# Reshaping a minibinder against a methyltransferase domain

The starting design is a 75-residue minibinder that lays its last strand alongside a strand of its target, a methyltransferase domain-containing protein from Ensifer adhaerens. None of these binders was made or tested; all structures and binding effects are predictions.

Target: MQCNVCGGETFLDMNGRLNVRCAKCGSLERARVLKMILDESGILKKGTRVLHFAPEGGLATYIKGIVGDECYDARDIDIERYQHVKVSYFDLVEACHTLPTNAFDLIIHNHVMEHLPCNVTAVLYHLHRALSDEGLHVFSIPDLPLNFHPAAIRAPAVFDTPFGAVGATGGNA

Starting binder: MSERILIIDRRGNIYDLSDLPEGTESVVDGVRYRVGRRTVEKVNPDEESDASVFENARVFRSRDSIIKVLRKPRR

Modelled complex:
């Protein structure tokens, strides 16, 4: 079993869930799934312009290694917690309107949007304005059940997909 | 894989209408939408809505997360 982000072979359990975090790069399942999505899409190549909010170290290393340091733009509202990734201060709530139009080919973030104390659709508008044509906005949010609408989105819970847990062949998928 | 019809409201709640029968109506944040073949439209087109509609989304899951892929169409 290998982490598809860094090649690490040791995984840590979290709260009774097996093999959630890669012990080498710290990547959670959502980061490993996001890498699979990016690889499938073919979007990552030398020169791809990437905007990455609250970057995970493993993904940051992987993406920079492909696109080049000058094409990888990492941002967070809390820059003090980063030691090995150059991260610029950016408050999505206050500053999303300042993003340049058609400036990025890929915008990514994991578990950021649910924390924004604002009209989320305004943020979505500005992020998509900043994308180039055919650009991708790839992001994750917590899997929260929506119990209050008749047509509510309630996808079946998917525990432990083969692609989300390992980079090569892992588990019985 | 199959593309999804998503509505995202101002609070970030996500409504996936992809598996609803054509002609089904749903209310999101007080606004009524009707599901088409691969589309969704406001029943009353003059009604204002804060929600964002994505008719070509892709959705993936991990044990604790829903991952969305939204593509900006060519202009």
């Amino acid at each position: 079993m290998q982490c598809n982000v860094c090649g690490g072979e040791t995984f840590l359990d979290m709260n009774g869930r097996l093999n959630v975090r890669c012990a080498k790069c710290g990547s959670l399942e959502r980061a490993r799934v996001l890498k699979m999505i990016l690889d499938e899409s073919g979007i990552l190549k030398k020169g791809t312009r990437v905007l990455h909010f609250a970057p995970e170290g493993g993904l940051a290393t992987y993406i920079k290694g492909i696109v080049g340091d000058e094409c990888y733009d990492a941002r967070d509202i809390d820059i003090e917690r980063y030691q090995h990734v150059k991260v610029s201060y950016f408050d999505l709530v206050e500053a999303c309107h300042t993003l340049p139009t058609n400036a990025f080919d890929l915008i990514i973030h994991n578990h950021v949007m649910e924390h924004l104390p604002c009209n989320v659709t305004a943020v979505l508008y500005h992020l998509h304005r900043a994308l180039s044509d055919e650009g991708l906005h790839v992001f994750s949010i917590p899997d929260l059940p929506l119990n209050f609408h008749p047509a509510a989105i309630r996808a079946p819970a998917v525990f432990d997909t083969p692609f989300g847990a390992v980079g090569a062949t892992g588990g019985n998928a | 894989m199959s593309e999804r019809i998503l509505i995202i409201d101002r609070r970030g709640n996500i409504y996936d209408l992809s598996d609803l029968p054509e002609g089904t109506e749903s209310v999101v944040d007080g606004v009524r939408y009707r599901v088409g073949r691969r589309t969704v439209e406001k029943v009353n087109p003059d009604e204002e809505s804060d929600a964002s509609v994505f008719e070509n989304a892709r959705v993936f899951r991990s044990r604790d997360s829903i991952i969305k892929v939204l593509r900006k169409p060519r202009r």

Binder Ile66, Lys68 and Leu70 form backbone hydrogen bonds with target Ile141, Phe139 and His137. At one end of this pairing, binder Asp64 makes salt bridges with target Arg17 and Arg30. Toward the other, binder Phe54 rests against a target helix.

## 1. R4H, F54Y and R63E

Binder Arg4 has no steady contact, Phe54 touches target Leu124 and His128, and Arg63 bonds to target Glu29 and the Leu18 backbone. Predicted engagement improves, making this candidate the reference, the best design so far and the base for further mutations.

Tyr54 hydrogen-bonds to target His128, while Glu63 forms a salt bridge with target Arg17 despite the nearby negative charge of Glu29. His4 stays uninvolved. Either new bond could explain the gain.

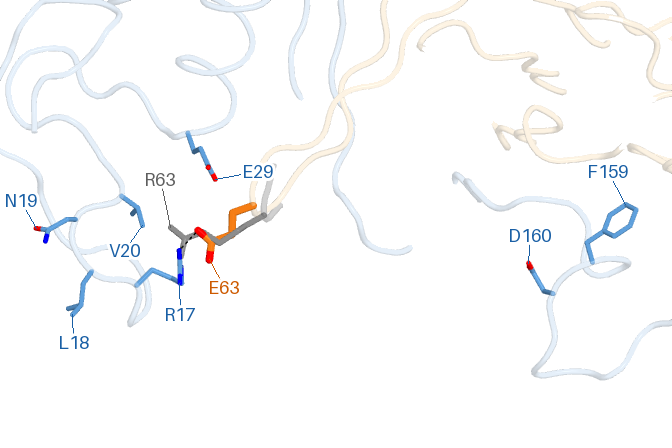
R63E near target Arg17 and Glu29, with the old side chain gray, the new one orange and target residues blue. These views use one predicted model apiece and draw its polar contacts as dashes; a bond that most other predictions lack is treated as absent in the text.

## 2. L20V, K68R and L70F

Binder Leu20 lacks a steady partner, Lys68 lies against target Phe139, and Leu70 meets target His128 and Phe139. The candidate is predicted to bind about as well as the reference, which stays.

Val20 reaches target Phe148, Arg68 repeats lysine's contacts, and Phe70 touches target His128, Leu131 and His137. Preserving each side chain's character may explain the tolerance.

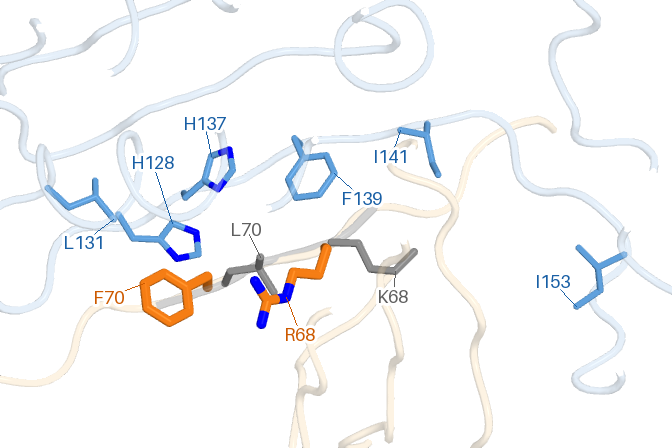
L70F and K68R beside target His128, Leu131, His137 and Phe139.

## 3. D9E, Y54F and R71F

Binder Asp9 grazes target Val120 and Thr121, Tyr54 bonds to target His128, and Arg71 leans on target Leu136. Together, the mutations greatly hurt predicted binding and are dropped.

No reliable pose emerges, so contacts cannot explain the loss. The starting design accommodates Phe54, which casts more suspicion on the other two mutations.

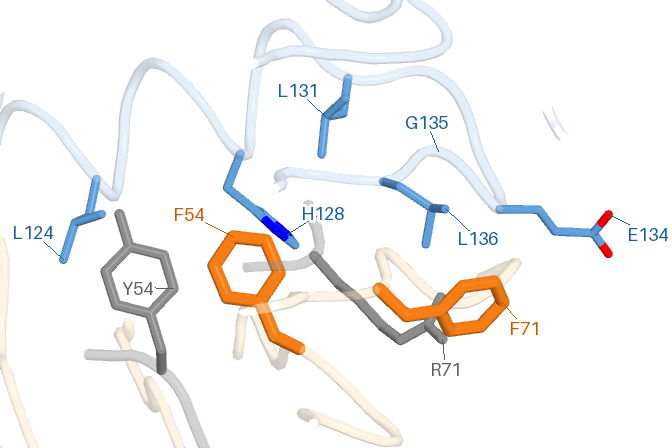
R71F and Y54F with target Leu124, His128, Glu134 and Leu136.

## 4. D9E, S26N and F60Y

Binder Asp9 skims target Val120 and Thr121, Ser26 has no regular partner, and Phe60 covers target Ile37. The set is predicted to be strongly affinity-reducing and is discarded.

Tyr60 keeps that contact and Asn26 gains none. Glu9 meets target Tyr125, while the binder shifts and loses backbone hydrogen bonds at target Val120 and Thr121. The longer acid may dislodge this region.

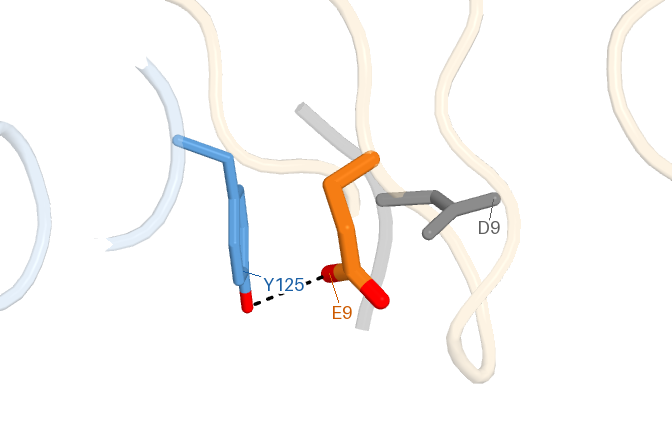
D9E near target Tyr125, with the old binder laid onto the new pose.

## 5. L17F, E48P and K68H

Binder Leu17 and Glu48 occupy loops without steady contacts, while Lys68 touches target Phe139. Modelled engagement improves greatly, and this candidate becomes the reference.

His68 keeps the strand pairing and lies against both Phe139 and Ile141 of the target. Binder Ile14 also reaches Phe139. A ring plausibly covers this hydrophobic patch better than a flexible, charged chain. Phe17 and Pro48 remain off the interface but could contribute through the fold.

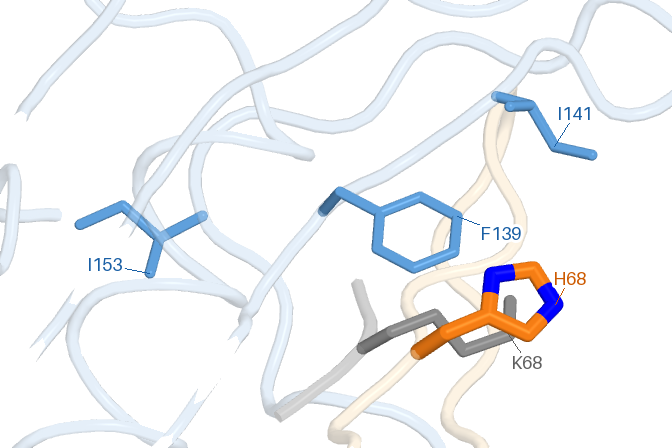
K68H beside target Phe139, Ile141 and Ile153.

## 6. S52L, Y54F and H68F

Binder Ser52 brushes target Thr121, Tyr54 bonds to target His128, and His68 covers target Phe139 and Ile141. Predicted binding roughly matches the reference, which is retained.

Leu52 contacts target Thr121 and Leu124, Phe54 keeps its packing without the hydrogen bond, and Phe68 reproduces histidine's contacts. The rings seem to matter more than their polar atoms.

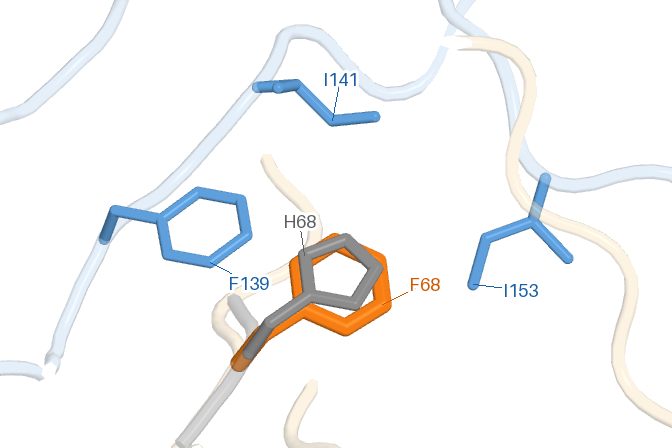
H68F with target Phe139, Ile141 and Ile153.

## 7. G12S, D16T and R58L

Binder Gly12 lightly touches target Met113 and Val120, Asp16 has no steady partner, and Arg58 forms a salt bridge with target Glu40. The mutations hurt predicted binding and are not kept.

Ser12 bonds to the backbone of target Met113 and Thr16 meets target Phe163, but Leu58 contacts nothing steadily. The lost salt bridge may contribute, as may the shifted pose.

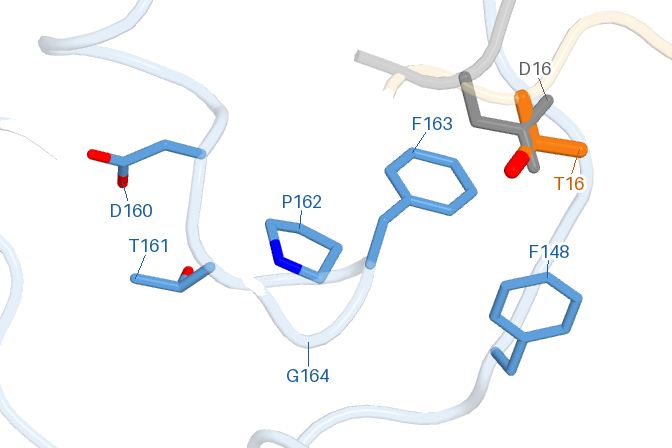
D16T near target Phe148 and Phe163.

## 8. S2N, Y15F and L70H

Binder Ser2 and Tyr15 make no lasting contact, while Leu70 nestles against target His128 and Phe139. The computed effect is a large loss of affinity, so the reference stands.

Asn2 and Phe15 stay unengaged. His70 keeps its backbone bond, but both it and binder Tyr54 stop packing against target His128. A polar ring probably suits this spot poorly.

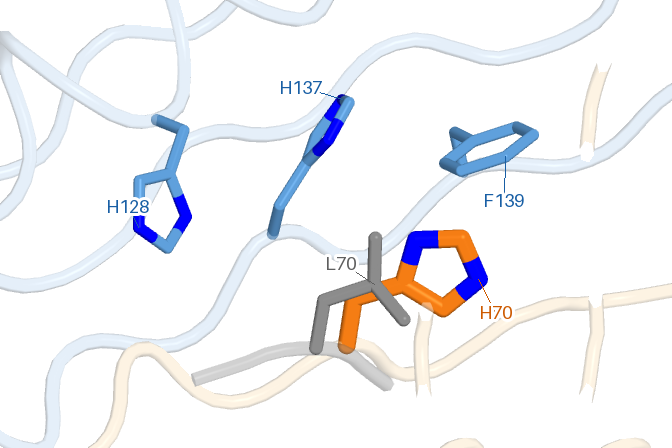
L70H among target His128, His137 and Phe139.

## 9. Y54H, S62T and S65P

Binder Tyr54 engages target His128, Ser62 touches target Arg30 and Val33, and Ser65 hydrogen-bonds to target His111. Predicted engagement falls far below the reference, and the set is dropped.

His54 scarcely reaches target His128, Thr62 touches target Glu29 and Val33, and Pro65 loses the hydrogen bond. Proline lacks a hydroxyl and fits strands poorly, though the smaller ring at 54 could also be responsible.

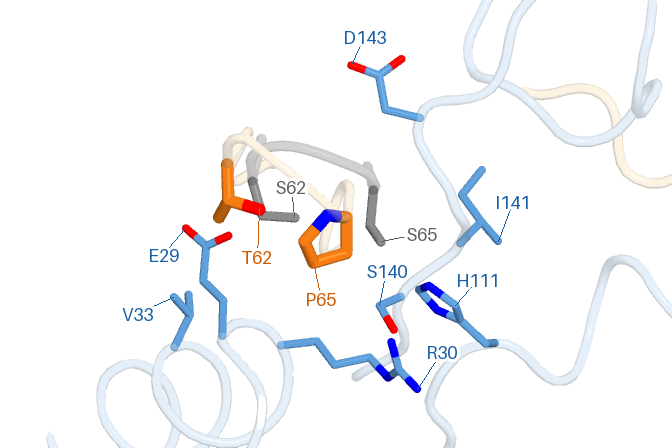
S65P and S62T near target Glu29, Arg30, Val33 and His111.

## 10. K42P, S52L and Y54F

Binder Lys42 has no steady contact, Ser52 grazes target Thr121, and Tyr54 bonds to target His128. The candidate is expected to bind about equally well, leaving the reference unchanged.

Pro42 finds no partner, Leu52 again meets target Thr121 and Leu124, and Phe54 stays against His128. Either the tyrosine hydroxyl adds little or leucine offsets its loss.

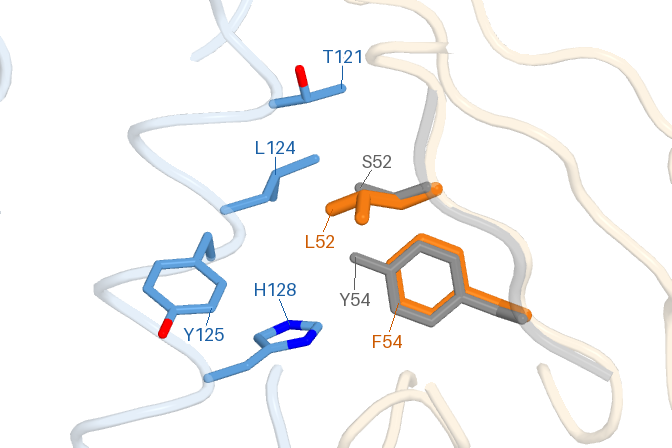
S52L and Y54F beside target Thr121, Leu124 and His128.

## 11. Y15L, S65I and L70V

Binder Tyr15 is unengaged, Ser65 contacts target Arg30 and His111, and Leu70 touches target His128 and Phe139. These mutations severely hurt modelled binding and are discarded.

The binder cannot be placed with confidence, leaving no contacts to interpret. Isoleucine cannot supply serine's side-chain hydrogen bond, and valine may be too short at 70.

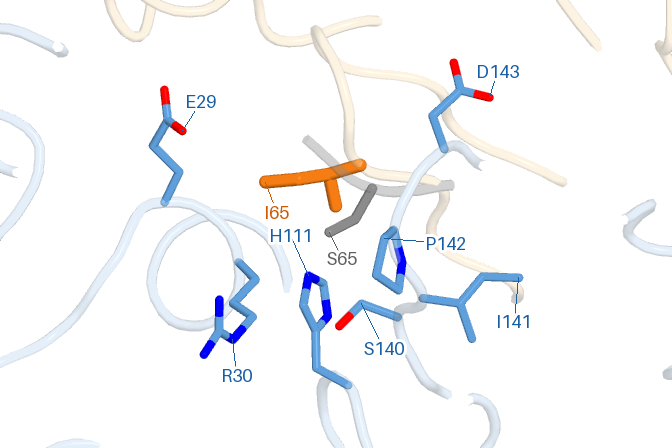
S65I with target Arg30, His111 and Ser140.

## 12. R11I, Y54L and S65N

Binder Arg11 skims target Val120, Tyr54 rests on target His128, and Ser65 bonds to target His111. The prediction is sharply reduced affinity, so the reference remains.

Ile11 and Leu54 make only glancing contacts. Asn65 bonds to target Glu29 and His111, yet binder Asp64 loses its salt bridge with target Arg30. Extra bulk at 65 may disturb the adjoining loop, and losing the ring at 54 may add to the cost.

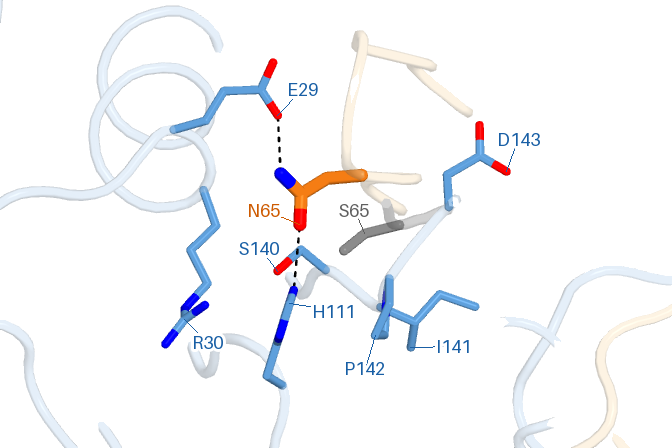
S65N near target Glu29, Arg30 and His111.

## 13. I5L, Y54F and H68F

Binder Ile5 lacks a steady partner, Tyr54 bonds to target His128, and His68 spans target Phe139 and Ile141. Computed engagement is comparable to the reference, which is kept.

Leu5 gains no contact, Phe54 touches target Leu124 and His128, and Phe68 covers the same patch as histidine. With no Leu52 to compensate, this strengthens the case that ring packing suffices at both positions.

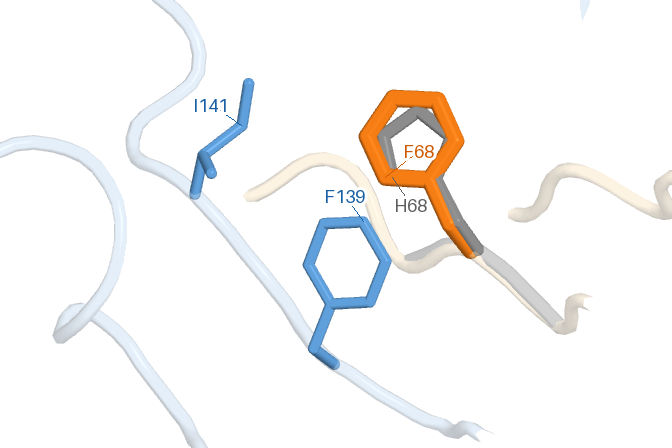
H68F against target Phe139 and Ile141.

## 14. N13D, E63D and R71Y

Binder Asn13 has no lasting contact, Glu63 pairs with target Arg17, and Arg71 touches target Leu136. The candidate is predicted to bind far worse and is set aside.

Asp13 gains a salt bridge with target Arg154, and Tyr71 meets target Glu134 and Leu136. The shorter Asp63 loses target Arg17 while staying near Glu29, probably leaving repulsion uncompensated, though the other mutations may share the blame.

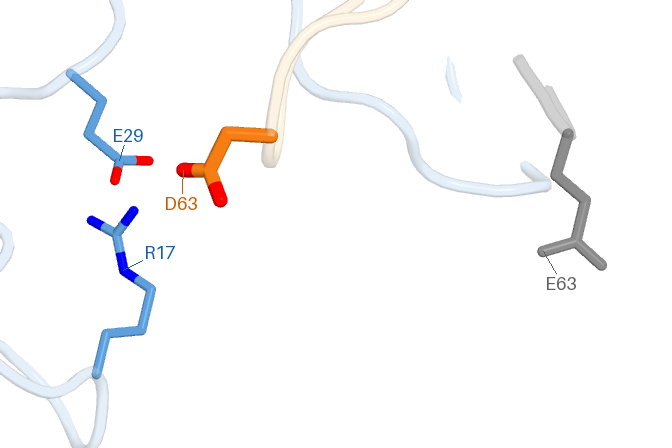
E63D near target Arg17 and Glu29, with the old binder laid onto the new pose.

## 15. D19E, V69F and R71N

Binder Asp19 is unengaged, Val69 touches target Leu136 and Val138, and Arg71 also meets Leu136. The mutations neither clearly help nor hurt predicted binding, so the reference holds.

Phe69 additionally reaches target Ile37 and Leu38, Asn71 makes only faint contact, and Glu19 has no steady partner. Binder Arg58 loses its salt bridge, perhaps cancelling the added packing.

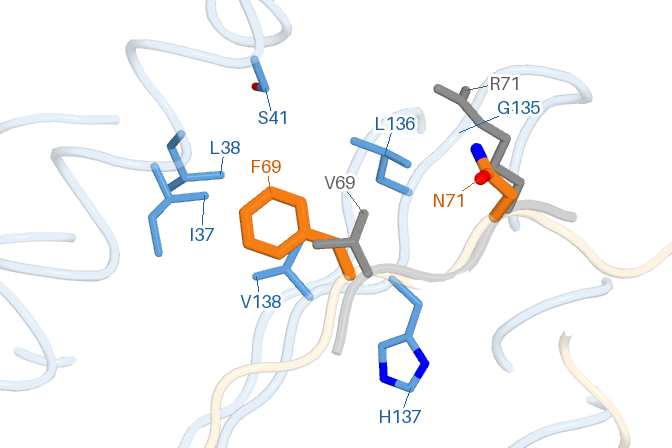
V69F and R71N with target Ile37, Leu38, Leu136 and Val138.

## What this target wants

The best design is candidate 5, carrying R4H, L17F, E48P, F54Y, R63E and K68H. It is predicted to bind far better than the start, with a confidently modelled interface.

Final binder: MSEHILIIDRRGNIYDFSDLPEGTESVVDGVRYRVGRRTVEKVNPDEPSDASVYENARVFRSEDSIIHVLRKPRR

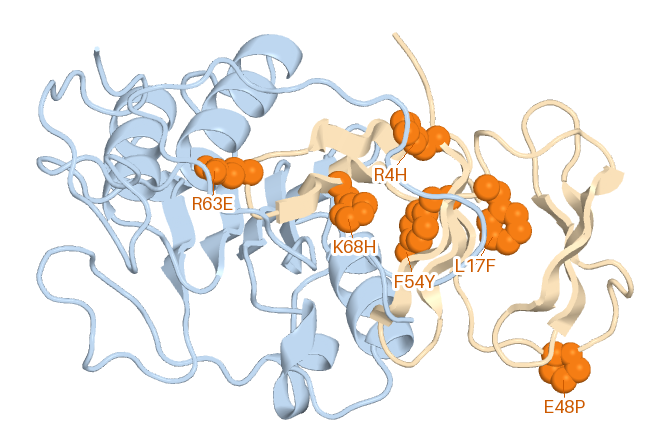
The final complex, with the target pale blue, the binder pale orange and side chains that differ from the start as orange spheres.

The predictions favor a binder strand paired with target His137, Phe139 and Ile141. Along it, they prefer histidine or phenylalanine at binder position 68, leucine or phenylalanine at 70, and a small serine at 65 bonding to target His111. Position 69 accepts valine or phenylalanine.

Around that strand, they favor tyrosine or phenylalanine at 54 against target His128, binder Glu63 and Asp64 facing the target's Arg17 and Arg30 patch, and probably binder Arg58 opposite target Glu40.

Because mutations come in groups, individual blame is uncertain. Still, the predictions argue against replacing binder Ser65, lengthening Asp9 or shortening Glu63, and against histidine or valine at 70, histidine or leucine at 54, and an aromatic side chain at 71.